The target is a helix-turn-helix protein from Gammaproteobacteria, possibly a single domain of a longer chain. The site considered here is mostly helical, with some loop residues, and mixes nonpolar and charged side chains.

Target sequence: MAIPAPDQTEQDRRILTEATVNAATQLGLTNSRLAEVIGVSDSTVSRMKRGRYHLDPGAKEWELSLLLVRLFRSLGAICAGDGAVMRQWMASHNRDLRGVPEEAIRRVDGLVEVVDYLDAHRAVA

Starting minibinder, 82 residues long: SREEKMKELVREKDVSSPEVRELLQRTGVDILLEAKSIEDVKKLREEIKKMEGVSEETKEFWVKILDSRIRILEQIEAQKRR

Predicted structure:
């Protein structure tokens, strides 16, 4: 099995950037927290929200944003798209994760853990 | 507002959007997360190391993601045995 190389067209950059901003907004992340999660500056997040910057497929921000969008979609499926429930879940201590998901995703391994956790629970539902 | 209209458009595309689904498939994030056994994740990690056309920085980051998955999956299996 081979992993396909990233598609780096301008359309894909726009799509992921917009999806990342939407995911962060729906999850209740501040600009500063989103910047920390995907490894960019606060000013970069501001430019993303205004349509003045698109994520760079050659940088870590790309991979971290893909993981965040995956988190959002998995949590949304579990929560039936209820933004208030999703935001509450992100902010609340979770015994299985032994921490608060919003805090955990500040680290790459925490982001991966949350995604794996949600994927496992989506399959049961 | 424009922000509200943008959110609604992106939300609708995210839920059933072939563009976002196709992007996730093309970028390999779903493949990086689809392997469920520790054995399959380890196999994928070795395939990535040999991959051509991808920068070493990107490979290192993908390997970091897969290493994190291995650690987490091992923890999950250990919890099931308790």
């Amino acid at each position: 099995m081979a992993i396909p190389a990233p598609d780096q067209t301008e359309q894909d950059r726009r799509i992921l950037t917009e999806a990342t901003v939407n995911a962060a907004t729906q999850l209740g992340l501040t600009n500063s927290r989103l910047a920390e999660v995907i490894g960019v500056s606060d000013s970069t997040v501001s430019r993303m929200k205004r349509g003045r910057y698109h994520l760079d497929p050659g940088a870590k921000e790309w991979e971290l944003s893909l993981l965040l969008v995956r988190l959002f979609r998995s949590l949304g499926a579990i929560c039936a798209g209820d933004g208030a429930v999703m935001r509450q879940w992100m902010a609340s201590h979770n015994r299985d994760l032994r921490g608060v998901p919003e805090e955990a995703i500040r680290r790459v391994d925490g982001l991966v853990e949350v995604v794996d956790y949600l994927d496992a629970h989506r399959a049961v539902a | 507002s424009r922000e509200e209209k943008m959110k609604e458009l992106v939300r609708e595309k995210d839920v059933s959007s072939p563009e976002v689904r196709e992007l996730l498939q093309r970028t390999g994030v779903d493949i990086l997360l689809e392997a469920k056994s520790i054995e399959d994740v380890k196999k994928l990690r070795e395939e990535i190391k040999k991959m051509e056309g991808v920068s070493e920085e990107t490979k290192e980051f993908w390997v970091k993601i897969l290493d994190s998955r291995i650690r987490i999956l091992e923890q999950i299996e250990a919890q099931k045995r308790r």

All structures and binding outcomes here are predictions from modelled complexes, not measurements. Each mutant is made from the best binder so far, called the working design, and is compared with it.

## Mutant 1

The starting binder finds no definite position on the target, so its loop residue S16 and helical residues V29, F61 and I76 have no reliable contacts. Can you predict how S16->F + V29->I + F61->L + I76->E affects complex formation?

Result: Complex formation is predicted to be favoured, and this becomes the working design. F16 lies against target F72 and R73, I29 against target L66 and L67, and L61 among target K60, E63, L64 and V108. E76 has no lasting partner. A better nonpolar fit probably settles the binder, though no single replacement can take the credit.

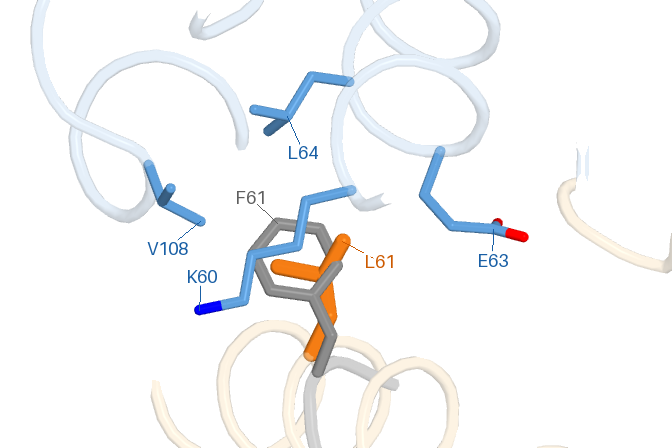
F61->L beside target K60, E63, L64 and V108, with the old side chain gray, the new one orange and target residues blue. The close-ups each come from a single predicted structure, whose polar contacts are dashed; the text counts only contacts that most of the models share.

## Mutant 2

Binder E34, in helix 3, makes no consistent contact with the target. True or false: the E34->D mutant and the working design bind about equally?

Result: False; the mutant is predicted to bind better and is kept. D34 forms a salt bridge with target R70, despite sitting near the similarly charged target D119. The shorter side chain seems to place its carboxylate better for the arginine.

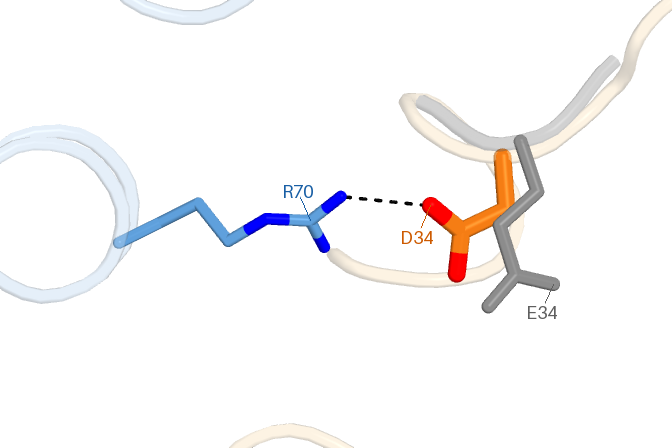
E34->D with target R70.

## Mutant 3

Binder F16 now rests on target R73 and G76, while D34 pairs with target R70. Would F16->R + D34->V help or hurt the interaction?

Result: It is predicted to hurt badly and is discarded. The binder no longer docks convincingly. Valine cannot form the salt bridge, and arginine would bring positive charge toward target R73, so either replacement could be responsible.

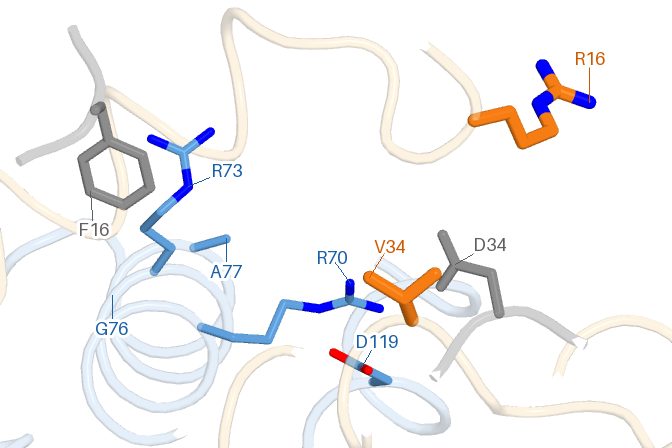
F16->R + D34->V laid onto the earlier design's pose, with target R70, R73, G76, A77 and D119.

## Mutant 4

Binder R26, in helix 2, forms a salt bridge with target D12, and E57, in helix 5, leans on target K60. What does R26->A + E57->K do to affinity?

Result: Predicted affinity falls sharply, so the working design stands. No dependable binding arrangement remains. Plausibly, removing one charge pair while putting a lysine beside target K60 spoils the electrostatic match.

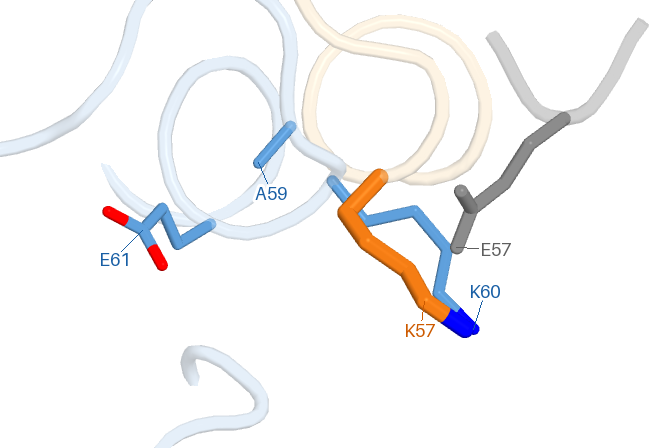
E57->K overlaid on the earlier design's pose, with target A59, K60 and E61.

## Mutant 5

Binder E8, in helix 1, has no regular partner. In helix 2, L24 touches target L66 and R73, and R26 pairs with target D12. R71, in helix 5, grazes target D109. How do you expect E8->R + L24->M + R26->V + R71->L to affect complex formation?

Result: It is predicted to be strongly disfavoured, and the mutant is dropped. Again the binder has no clear placement. Loss of the R26 salt bridge, shared with the previous mutant, is a suspect, but neither mutant isolates it.

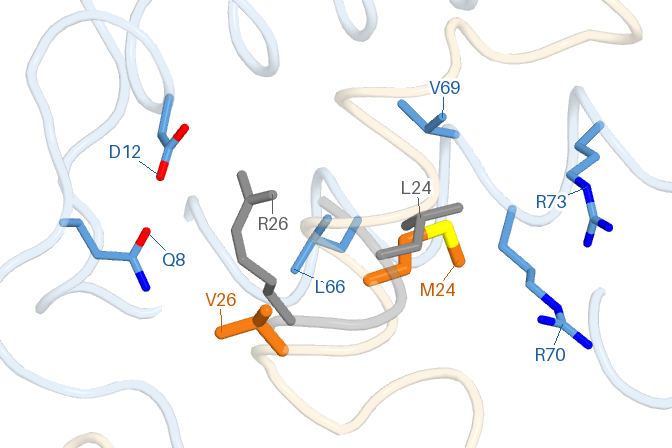
L24->M + R26->V with target Q8, D12, L66, V69, R70 and R73.

## Mutant 6

Now L24->M comes alone, replacing the leucine that touches target L66 and R73. Is it true that mutant and working design bind about equally?

Result: No; predicted binding improves, and M24 is carried forward. It reaches target V69 and R70 as well as L66 and R73, although binder D14 loses a hydrogen bond to target N22. Flexible methionine may fit this surface better in the present background. A useful replacement can thus hide within an unfavourable group.

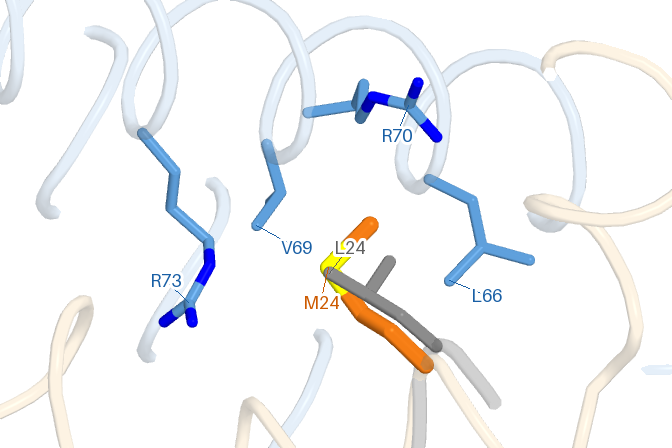
L24->M with target L66, V69, R70 and R73.

## Mutant 7

Binder M24 spans target L66, V69, R70 and R73, and R69, in helix 5, forms a salt bridge with target D116. Would M24->L + R69->K help or hurt?

Result: It hurts predicted binding greatly and is not kept. L24 touches only target L66 and V69, while K69 retains the salt bridge. Elsewhere, binder D14 approaches target E18 and binder E76 approaches target D116. Repulsion between these acids may add to the reduced packing, but each replacement's share is unclear.

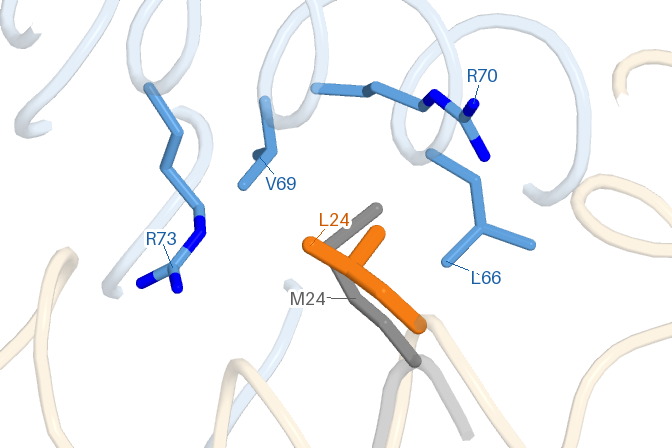
M24->L with target L66, V69, R70 and R73.

## Mutant 8

Binder R21, in helix 2, sits near target R73, and K64, in helix 5, contacts target V108. What does R21->G + K64->E do to affinity?

Result: It raises predicted affinity, and both replacements are kept. G21 just brushes target R73, E64 still contacts target V108, and binder K13 gains a backbone hydrogen bond to target N22. Relief of repulsion between the arginines is a reasonable explanation, though E64 may also contribute.

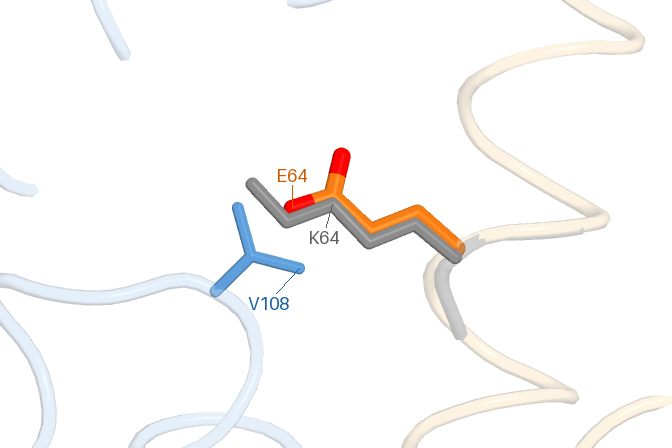
K64->E with target V108.

## Mutant 9

In this working design, binder M24 lies against target V69 and R70. What would you predict for complex formation with M24->L alone?

Result: It is predicted to be essentially unaffected, so M24 stays. Leucine contacts target L66, V69 and R73, apparently an even trade. Methionine's earlier advantage seems to depend on the surrounding sequence.

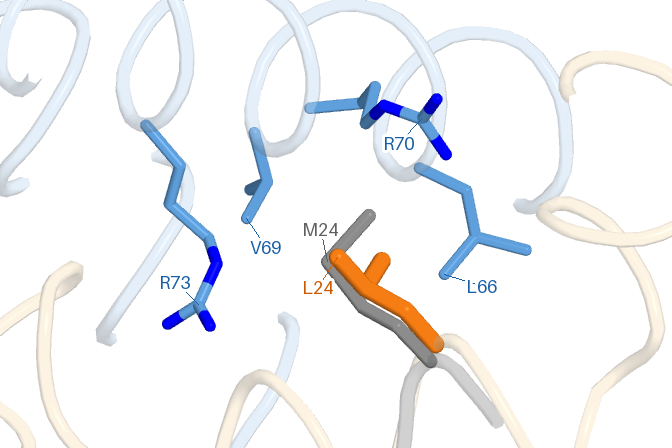
M24->L beside target L66, V69, R70 and R73.

## Mutant 10

Binder I29, in helix 3, covers target L66 and L67, while L61, in helix 5, sits among target K60, E63, L64 and V108. True or false: I29->V + L61->F, which restores the starting residues, leaves binding about equal?

Result: False; the mutant is predicted to bind worse and is set aside. V29 no longer reaches target L67. F61 keeps the same neighbours, but binder E57 and E64 lose their packing against target K60 and V108, respectively. Valine may be too small, phenylalanine too bulky, or both.

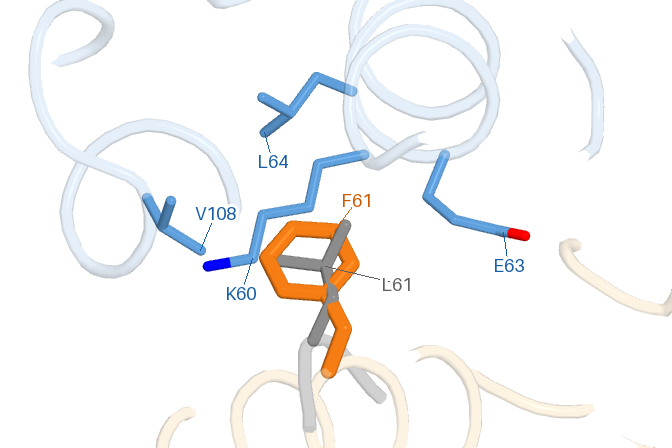
L61->F with target K60, E63, L64 and V108.

## Mutant 11

In the binder's loops, S17 grazes target R73 and G28 skims target I3 and P4. E19, in helix 2, rests on target I15, and D34 pairs with target R70. Would S17->Q + E19->F + G28->N + D34->E help or hurt?

Result: It is expected to hurt severely, and the working design is retained. Q17 and F19 keep the old contacts, but N28 and E34 have no steady partners. Binder V15 leaves target A19, N22 and A23, and binder E76 nears target D116, although M24 gains target L66. The lost salt bridge probably matters, since aspartate outperforms glutamate at this position in mutant 2.

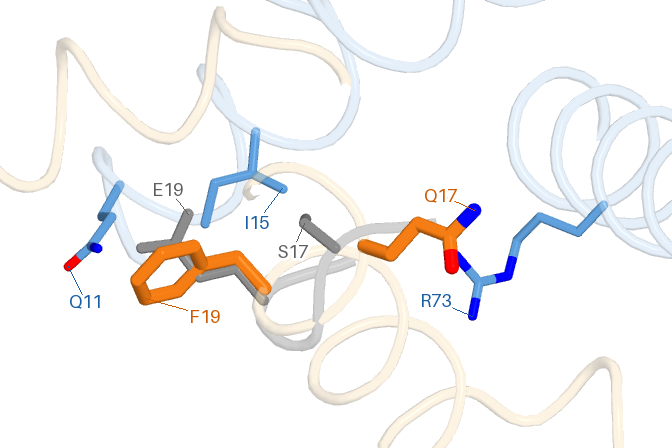
E19->F + S17->Q with target Q11, I15 and R73.

## Mutant 12

Binder T27, in helix 2, touches target L66. What does T27->S do to affinity?

Result: Nothing meaningful; predicted affinity holds steady, and T27 remains. Serine still touches target L66, suggesting that threonine's methyl group is dispensable. Binder K13 loses its hydrogen bond to target N22, V15 loses packing with target R73, and E76 nears target D116, all without evident net cost.

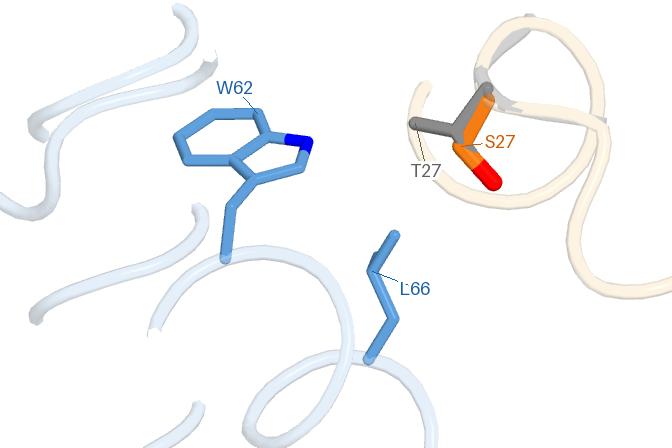
T27->S with target W62 and L66.

## Mutant 13

Binder S68, in helix 5, sits against target D109 and V112. Can you predict the effect of S68->V on complex formation?

Result: It is predicted to make little difference, and S68 stays. Valine meets the same residues, while binder I72 loses contact with target V112. The serine hydroxyl appears unnecessary, and extra nonpolar bulk brings no net gain.

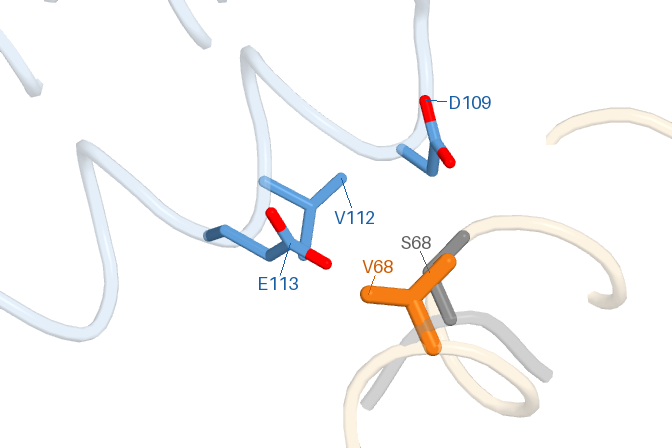
S68->V with target D109, V112 and E113.

## Mutant 14

Binder E19 lies along target I15. True or false: E19->A binds about as well as the working design?

Result: False; predicted binding is weaker, so E19 is retained. Alanine scarcely reaches target I15. Target N22 also loses its hydrogen bond with binder K13, and instead bonds to and packs against binder D14. Glutamate's methylene groups probably supply useful packing, a role easily overlooked in a charged residue.

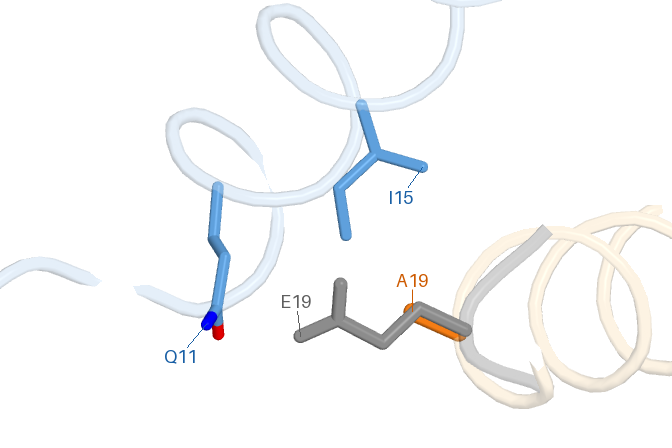
E19->A with target Q11 and I15.

## Mutant 15

Binder G28 lightly touches target I3 and P4, and S68 contacts target D109 and V112. Would G28->P + S68->A help or hurt?

Result: It hurts modelled binding and is not adopted. P28 makes no lasting contact, while A68 keeps serine's neighbours. Contacts change elsewhere: for example, binder R71 gains a salt bridge with target D109, but K13 loses its bond to target N22 and F16 leaves target G76. Rigid proline may distort a loop that suits glycine, though it is not tested alone.

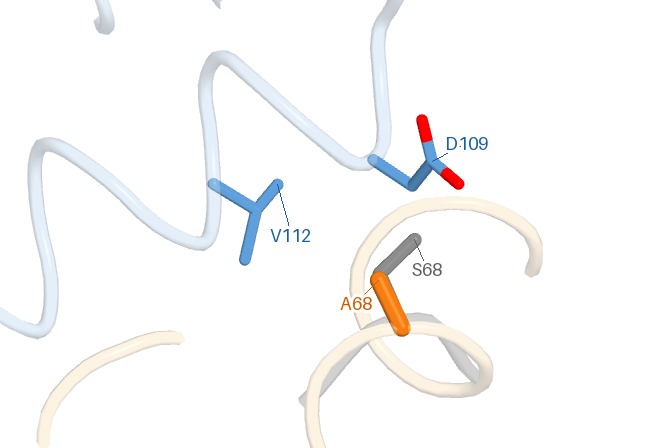
S68->A with target D109 and V112.

## Mutant 16

Binder loop residue S55 grazes target G58. Along helix 5, L61 meets target K60, E63, L64 and V108, R69 pairs with target D116, and I72 rests on target V112 and E113. What does S55->L + L61->Y + R69->A + I72->V do to affinity?

Result: Predicted affinity drops steeply, and the mutant is discarded. The binder shifts, leaving L55, A69 and V72 without stable contacts and Y61 touching only target K60 and E63. Binder K13 and V15 lose their backbone hydrogen bonds to target N22 and R73, respectively. Trimming two side chains while enlarging another probably unseats helix 5.

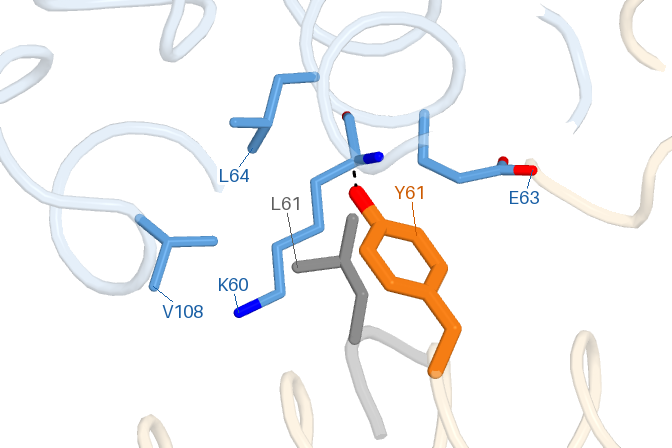
L61->Y with target K60, E63, L64 and V108.

## What the predictions favour

The best design is mutant 8, predicted to bind far better than the start. It carries S16->F + R21->G + L24->M + V29->I + E34->D + F61->L + K64->E + I76->E.

Its sequence: SREEKMKELVREKDVFSPEVGELMQRTGIDILLDAKSIEDVKKLREEIKKMEGVSEETKELWVEILDSRIRILEQEEAQKRR

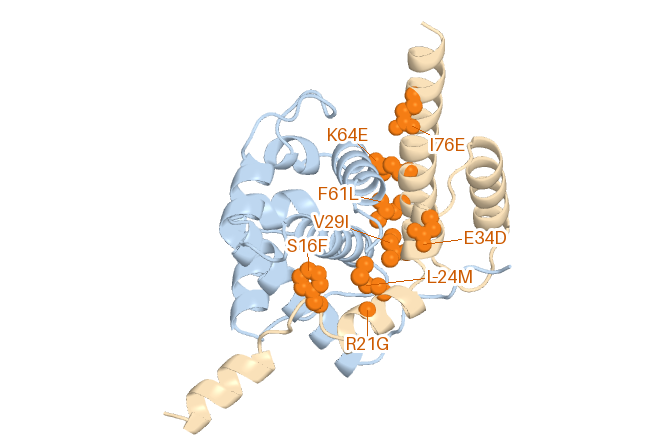
The whole final complex, with the target pale blue, the binder pale orange and side chains that differ from the start as orange spheres.

The predictions favour nonpolar side chains sized to their surroundings: binder F16 against target F72, R73 and G76, I29 against target L66 and L67, and L61 against target L64 and V108. Binder position 19 benefits from more reach toward target I15 than alanine offers. Binder V15, L23, W62 and I65 also line the interface, but are never varied.

Around this packing, they favour complementary charges: binder R26 with target D12, D30 and D34 with target R70, and R69 with target D116, with E57 beside target K60. The clearest evidence is for aspartate over glutamate at binder position 34; the other preferences rest on contacts or grouped replacements.

In the best design, the binder tolerates leucine at 24, serine at 27 or valine at 68. The predictions argue against positive charge near target R73 or K60 and against removing salt bridges. More tentatively, they discourage aromatic bulk at binder position 61, shorter side chains at 29 and 72, and replacing the loop glycine at 28.